The target was a carrier domain-containing protein from Streptomyces, or possibly a single domain of it. Its binding site was a largely helical surface, with a patch of hydrophobic side chains bordered by charged and polar ones.

Target sequence: MIDADRVLFDGVTGAIRKAKQMNGDPGDYEITPASRLDADLAMDSLDHVAMLVAIEEEFGVIASDEDFALGSVTTVADVMDVVRRLTDVPRH

The starting design was a helical minibinder of 87 residues: PPSPEEEAELRRLLEEFVAFLEKAMKEAEARKAAAEDELEAERLEFFIASLRFIRRRAERLKEKGDVEKFRAFVEEQRGAIEKFLAQ

Folding the sequences together gives this model.
Amino acid sequence: MIDADRVLFDGVTGAIRKAKQMNGDPGDYEITPASRLDADLAMDSLDHVAMLVAIEEEFGVIASDEDFALGSVTTVADVMDVVRRLTDVPRH
Amino acid sequence: PPSPEEEAELRRLLEEFVAFLEKAMKEAEARKAAAEDELEAERLEFFIASLRFIRRRAERLKEKGDVEKFRAFVEEQRGAIEKFLAQ
């Protein structure tokens, strides 16, 4: 049985690690669904953007302000929830 | 909805920010052309992609008509971009 949350978790954490690597802040961060992007993973605003760019590339989606930018995305689990919505939405 | 004065301020803020982003892109392109290793060039390519994403988000946020939220967004992004380029 494929665990969809595990697939999402692996994709989102990969995007976070790529974002930090590209912005010159590589490291071996422990990441869990409860990890807070700012407080636990030390992500600044450019890291957040880089994560979203990587998510768009990984999942083939378009990130909008309503989906990510309105102050309600604070944990890795929150990011996973948004990505789940974007990948479940029919094109038409 | 924003007043005519607020709409004019949003337009001015976006125009100034777009000009800032264009300067940042030109700087990043110049550094990429001069880069001696592939990792630095890849980082600069990813930074340029991030600037395009930020421009797209700024244009959408300007459409929402909240001057204070837009100004806060621009200031935060400007700071992070300047920090990256200072390296």

On the target, M22, L46, V49, A50, L52, V53 and A54 formed the hydrophobic patch, while K18, E56, E57, D65 and E66 supplied charge. The binder faced this surface with its second helix and parts of its third. All structures and binding outcomes here were computed from models, not measured. Each variant was built on, and compared with, the best design so far, called the reference.

The change R56Y replaced an arginine in the binder's second helix that formed a salt bridge with target E56. It seemed to diminish predicted affinity, and the starting design remained the reference. The tyrosine found no lasting contact, binder R60 lost its salt bridge with target E66, and binder F53 lost contact with target A63. A neutral ring was probably a poor substitute for a positive charge beside this acidic edge.

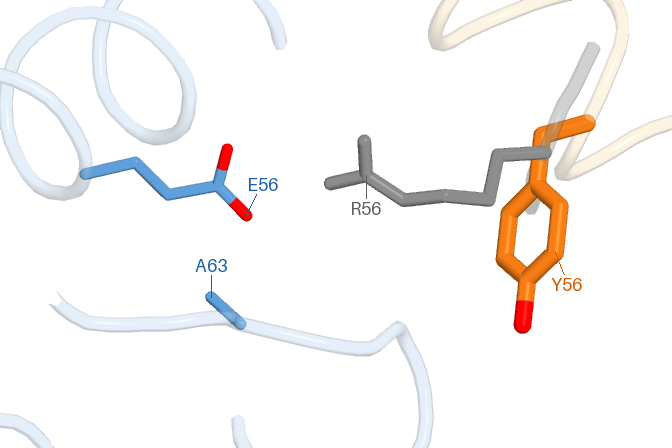
R56Y beside target E56 and A63, with the old side chain gray, the new one orange and target residues blue. Each close-up shows one of several predicted models, with close polar atoms joined by dashes; a bond that most other predictions lack is treated as absent in the text.

G79P altered a third-helix glycine that had no steady contact with the target. With this change, the modelled association seemed to improve, and the variant became the reference. Proline made no steady contact either, but binder E76 gained a backbone hydrogen bond to target S45. Because proline restricts the backbone where glycine leaves it flexible, the benefit may have come indirectly, from the way this stretch of helix was presented.

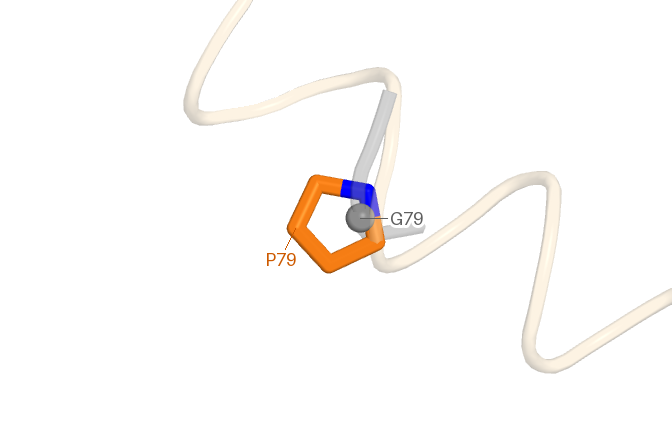
G79P, with no target residue near enough to be drawn.

L61D put aspartate in place of a second-helix leucine that only grazed target D65. Carrying it, the binder was predicted to be weaker than the reference, and the change was dropped. The aspartate had no stable partner on the target, and the salt bridge from binder K64 to target E66 disappeared. Repulsion from the acidic D65 and E66 was a likely cause.

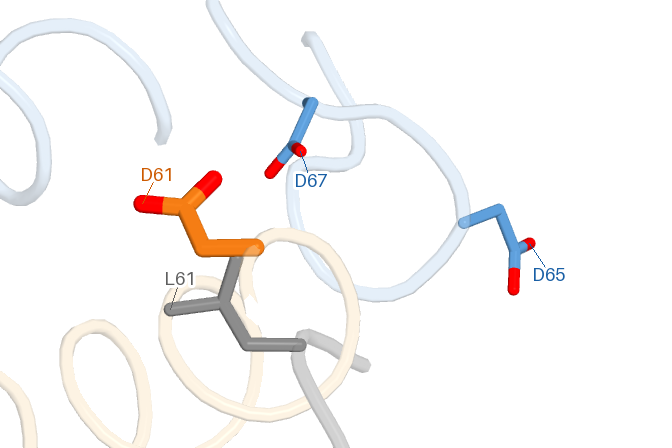
L61D beside target D65 and D67.

E7R reversed the charge of a first-helix residue with no steady target contact. Predicted affinity stayed about level with the reference, which was kept. The arginine also stayed out of the interface, so its charge presumably had little to act on.

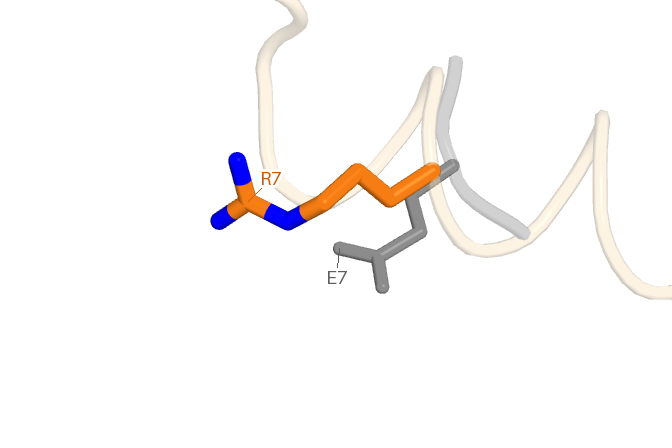
E7R, with no target residue within drawing range.

F47D exchanged a second-helix phenylalanine, which rested against target L46, for aspartate. The change seemed to diminish predicted affinity sharply and was discarded. The binder could no longer be placed reliably on the target, so no new contacts could be read. Removing a large hydrophobic ring and setting a charge against leucine would both be expected to carry a cost.

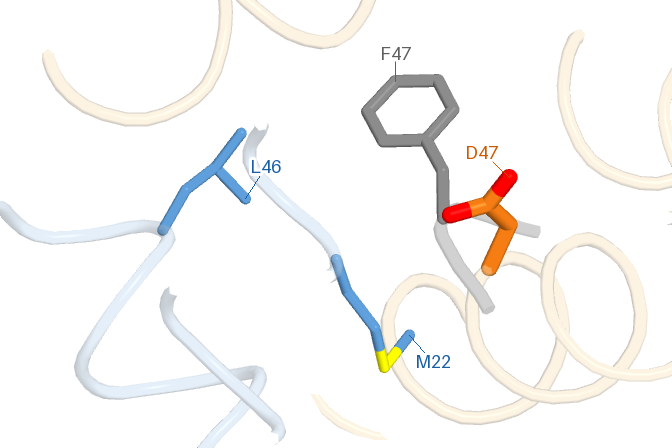
F47D with target M22 and L46.

S50G removed the side chain of a second-helix serine that lightly touched target L46, V49, A50 and V53. With glycine there, the computed association seemed to deteriorate, and serine was retained. Glycine only brushed target V49 and V53, and binder F84 lost a contact with target N23. The change probably left empty space over the hydrophobic patch, and it may also have loosened the helix.

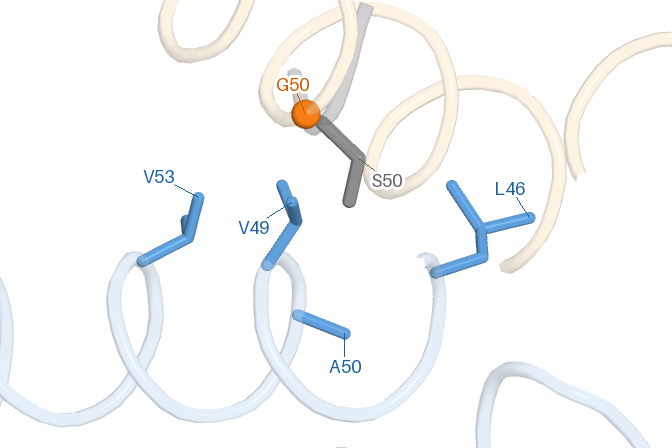
S50G facing target L46, V49, A50 and V53.

R43W replaced a second-helix arginine that lay against target M22 and hydrogen-bonded to its backbone. Carrying tryptophan, the binder was predicted to be far weaker than the reference, which stood. The ring still touched target M22, but the hydrogen bond was gone. Binder E42 also lost target M22, and binder F84 lost target N23 and L46. Such widespread losses suggested that the rigid, bulky ring had disturbed the seating of this end of the interface.

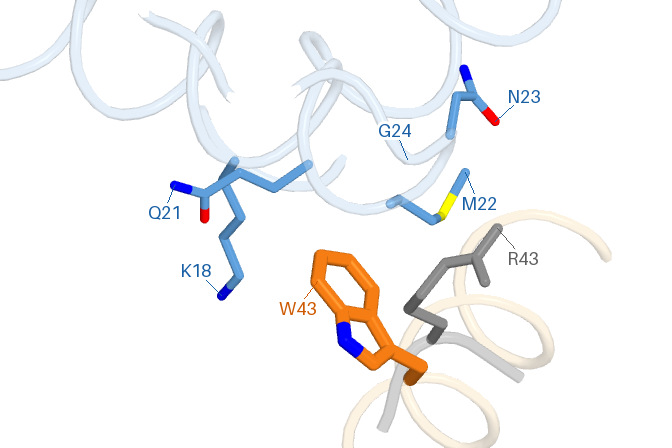
R43W among target K18, Q21, M22, N23 and G24.

F53I shortened a second-helix side chain that spanned target V49, L52, V53, E56 and A63. Predicted affinity fell relative to the reference, and phenylalanine stayed. Isoleucine kept target V49, L52 and V53 but did not reach E56 or A63. Elsewhere, binder E42 and R57 gained salt bridges with target K18 and D65, respectively, and binder A49 met target V53. These gains apparently could not make up for the broad coverage of the ring.

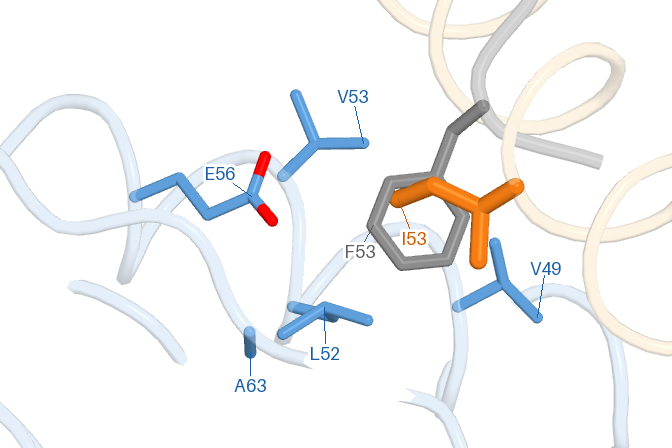
F53I against target V49, L52, V53, E56 and A63.

R43K substituted lysine for the arginine that contacted target M22 and bonded to its backbone. It seemed to leave predicted affinity intact, and the reference was unchanged. Lysine lay against M22 without making the hydrogen bond. That bond therefore appeared dispensable, and its loss alone was unlikely to explain the tryptophan result.

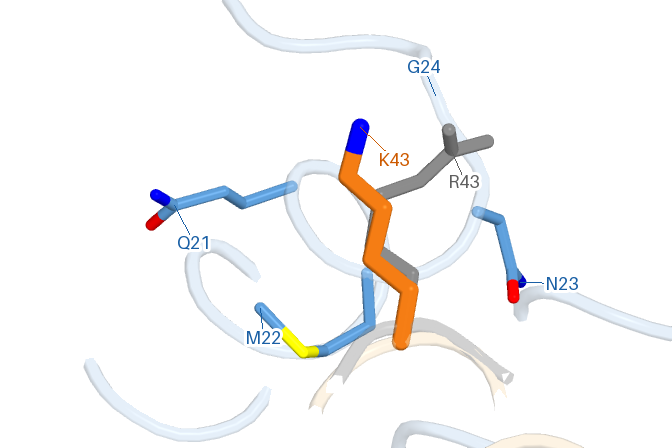
R43K near target Q21, M22, N23 and G24.

E42A trimmed a second-helix glutamate that leaned on target M22. With this change, the modelled association seemed to hold, and the reference kept its glutamate. Alanine made only glancing contact with the methionine, which suggested that packing from this position contributed little.

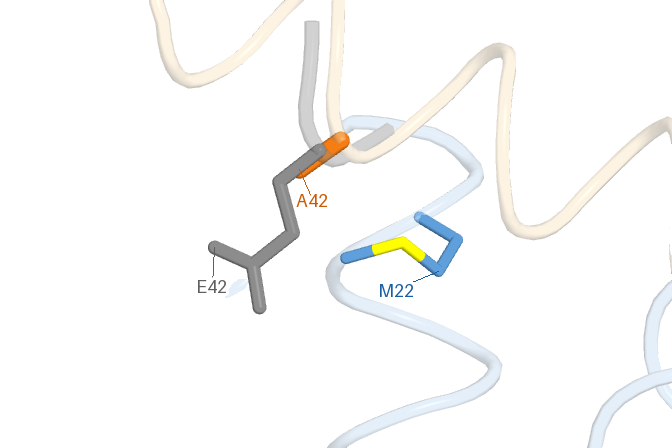
E42A beside target M22.

R43Y placed tyrosine where arginine had packed against target M22 and bonded to its backbone. The resulting binder was expected to be much weaker than the reference and was set aside. No dependable model of the complex emerged, so contacts could not explain the loss. Taken with the tryptophan and lysine variants, the result implied a preference for a slender, flexible, positive side chain, although shape and charge were not separated.

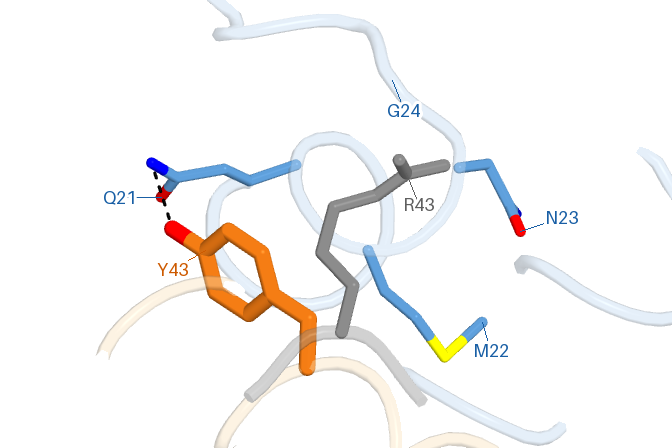
R43Y with target Q21, M22, N23 and G24.

F47T introduced threonine in place of the phenylalanine that covered target L46. Predicted affinity dropped far below that of the reference, and the change was rejected. As with aspartate, the binder's position on the target became uncertain. Since threonine is neutral, charge could not account for both results, and loss of the large hydrophobic ring was the likelier common cause.

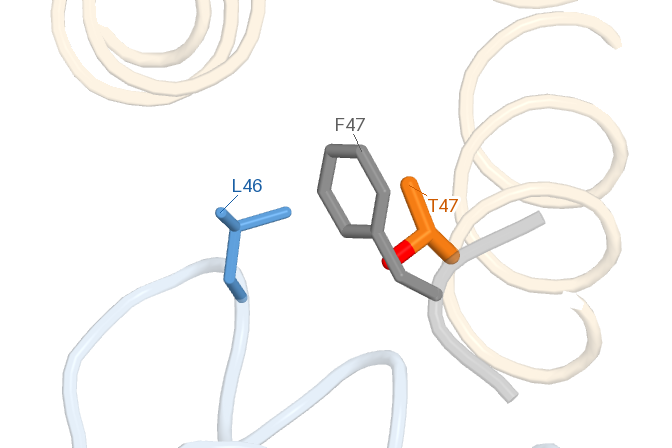
F47T with target L46.

K64V replaced a second-helix lysine that formed salt bridges with target D65 and E66 and also lay against E66. The change seemed to leave computed affinity about the same and was not adopted. Valine made no lasting target contact. Salt bridges at the rim of an interface compete with water and often add little, which may have applied here. By extension, the lost lysine bridge was probably not the main problem in L61D.

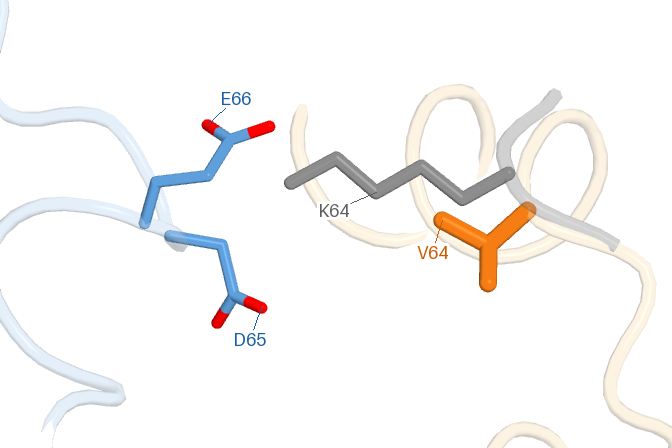
K64V near target D65 and E66.

S50V put valine in place of the serine that skimmed target L46, V49, A50 and V53. With valine, the predicted association seemed to improve, and the new reference carried G79P+S50V. Valine settled against target V49, A50 and V53. Binder F47 and F84 both gained contact with target M22, while binder E42 lost target M22 and F84 lost target N23. A compact hydrophobic group probably filled space that serine had occupied poorly and glycine had left open.

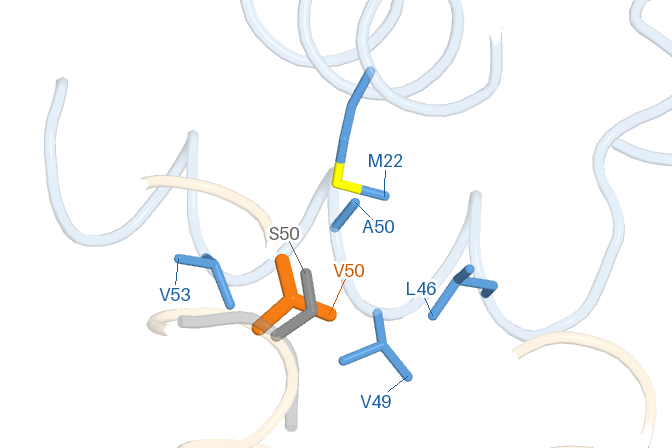
S50V among target M22, L46, V49, A50 and V53.

F47Y added a hydroxyl to the ring that now touched both target M22 and L46. Carrying it, the binder was predicted to be weaker than the reference, so phenylalanine remained. Tyrosine kept M22 but lost L46, and binder V50 lost contact with target V49. The setback was smaller than with aspartate or threonine, suggesting that the ring was useful but its polar tip fitted poorly in these hydrophobic surroundings.

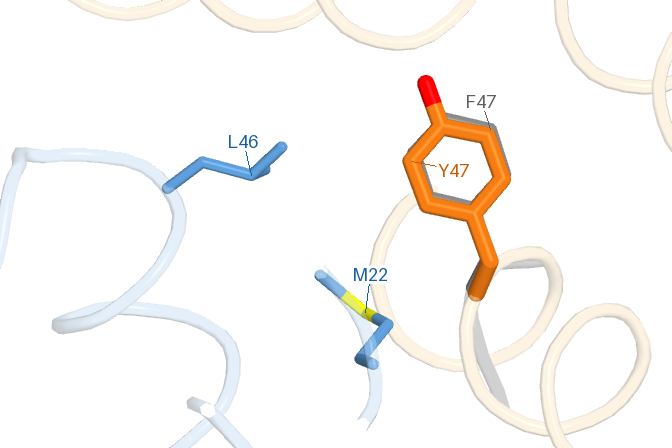
F47Y beside target M22 and L46.

A49R lengthened a second-helix alanine that had no steady contact with the target. Predicted affinity rose above that of the reference, and G79P+S50V+A49R took its place. The arginine formed a salt bridge with target E57, although it also came close to the positive charge of target K18. The new attraction apparently outweighed that repulsion.

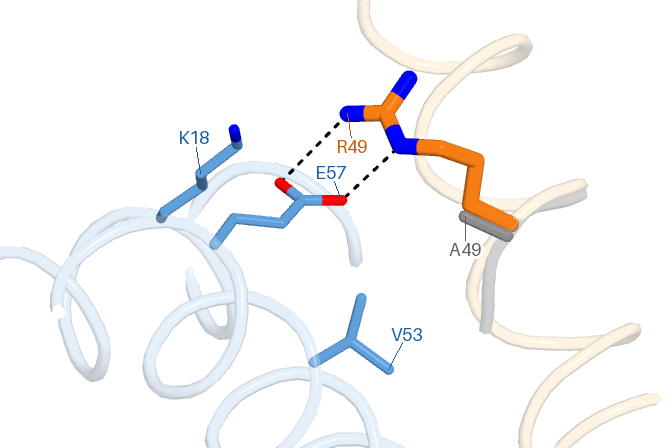
A49R near target K18, V53 and E57.

A80S added a hydroxyl to a third-helix alanine that sat against target L46. It seemed to preserve modelled affinity and was not carried forward. Serine kept the leucine contact and hydrogen-bonded to target S45, but binder Q77 lost both its packing against S45 and its hydrogen bond to that residue's backbone. One polar interaction appeared to have been traded for another.

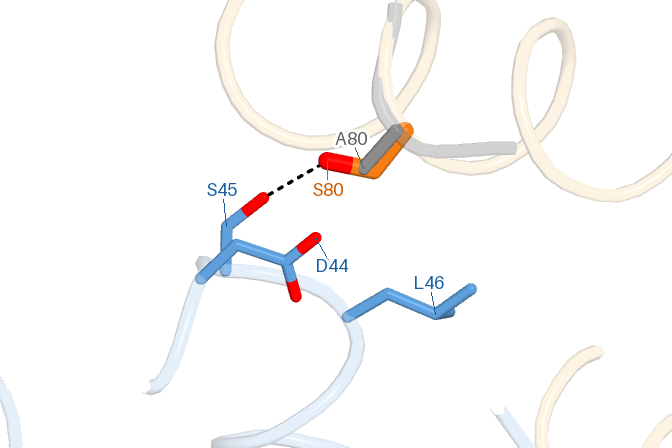
A80S beside target D44, S45 and L46.

F46Q replaced a second-helix phenylalanine nestled among target K18, M22, A50, V53 and A54. With glutamine, the computed association seemed to weaken, and the reference stood. Glutamine still touched target K18 and M22 and bonded to the K18 backbone, but gave up A50, V53 and A54. Binder F53 and E76 gained contact with target A63 and S45, respectively, whereas binder Q77 lost its hydrogen bond to S45 and binder A80 left target L46. The new interactions probably did not repay the lost hydrophobic burial.

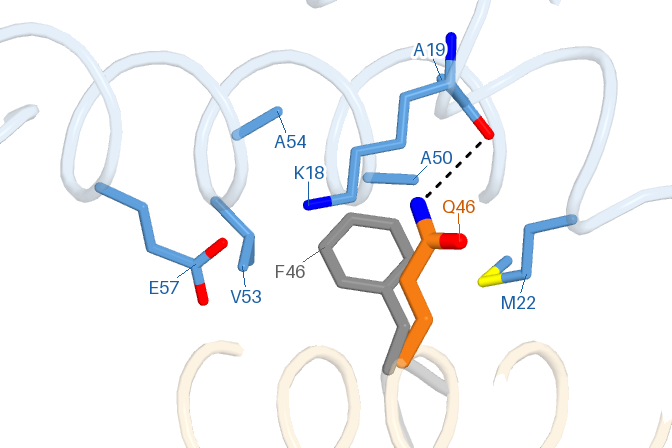
F46Q among target K18, M22, A50, V53, A54 and their neighbors.

K64R substituted arginine for the lysine paired with target D65 and E66. Predicted affinity was roughly retained, and the reference kept lysine. Arginine made the same salt bridges. Together with the valine variant, this suggested a tolerant position whose charge mattered little.

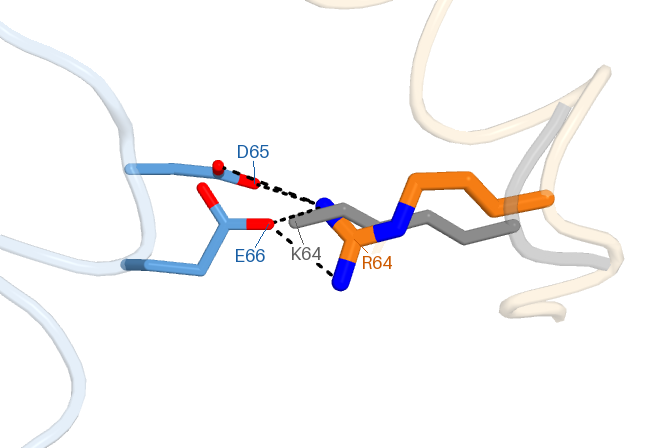
K64R near target D65 and E66.

The best design overall carried G79P+S50V+A49R. It was predicted to bind far better than the starting design, and its interface was modelled with confidence.

Final sequence: PPSPEEEAELRRLLEEFVAFLEKAMKEAEARKAAAEDELEAERLEFFIRVLRFIRRRAERLKEKGDVEKFRAFVEEQRPAIEKFLAQ

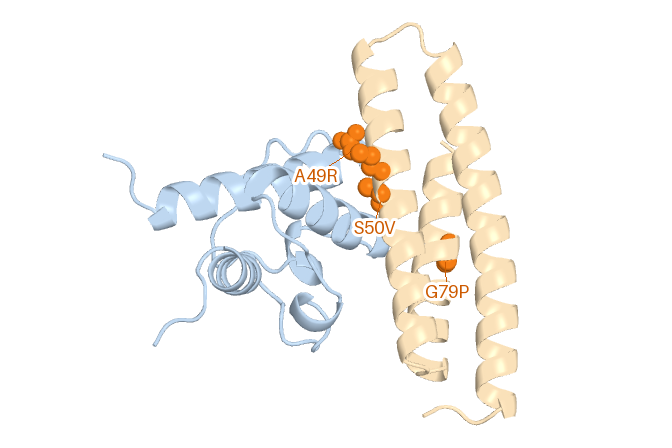
The whole final complex, with the target pale blue, the binder pale orange and side chains that differ from the start shown as orange spheres.

For this target, the predictions favored a hydrophobic face on the binder's second helix. Phenylalanine suited binder position 46, between target M22 and the surface formed by A50, V53 and A54. It also suited position 47, against target M22 and L46, and position 53, across target V49, L52 and V53. Between these rings, binder position 50 did best with a compact hydrophobic valine. Binder I54 and F84 extended the face, although neither was varied.

Around that core, the predictions favored a flexible, positive residue at binder position 43, and arginines at 49 and 56 to meet target E57 and E56, respectively. In the third helix they favored proline at 79, perhaps because it positioned the backbone near target S45. Binder positions 7, 42, 64 and 80 tolerated the changes tried. The choices to avoid, by the same predictions, were smaller or more polar replacements for the central phenylalanines, glycine at 50, bulky aromatic rings at 43, tyrosine at 56, and a negative charge at 61 beside the target's acidic edge.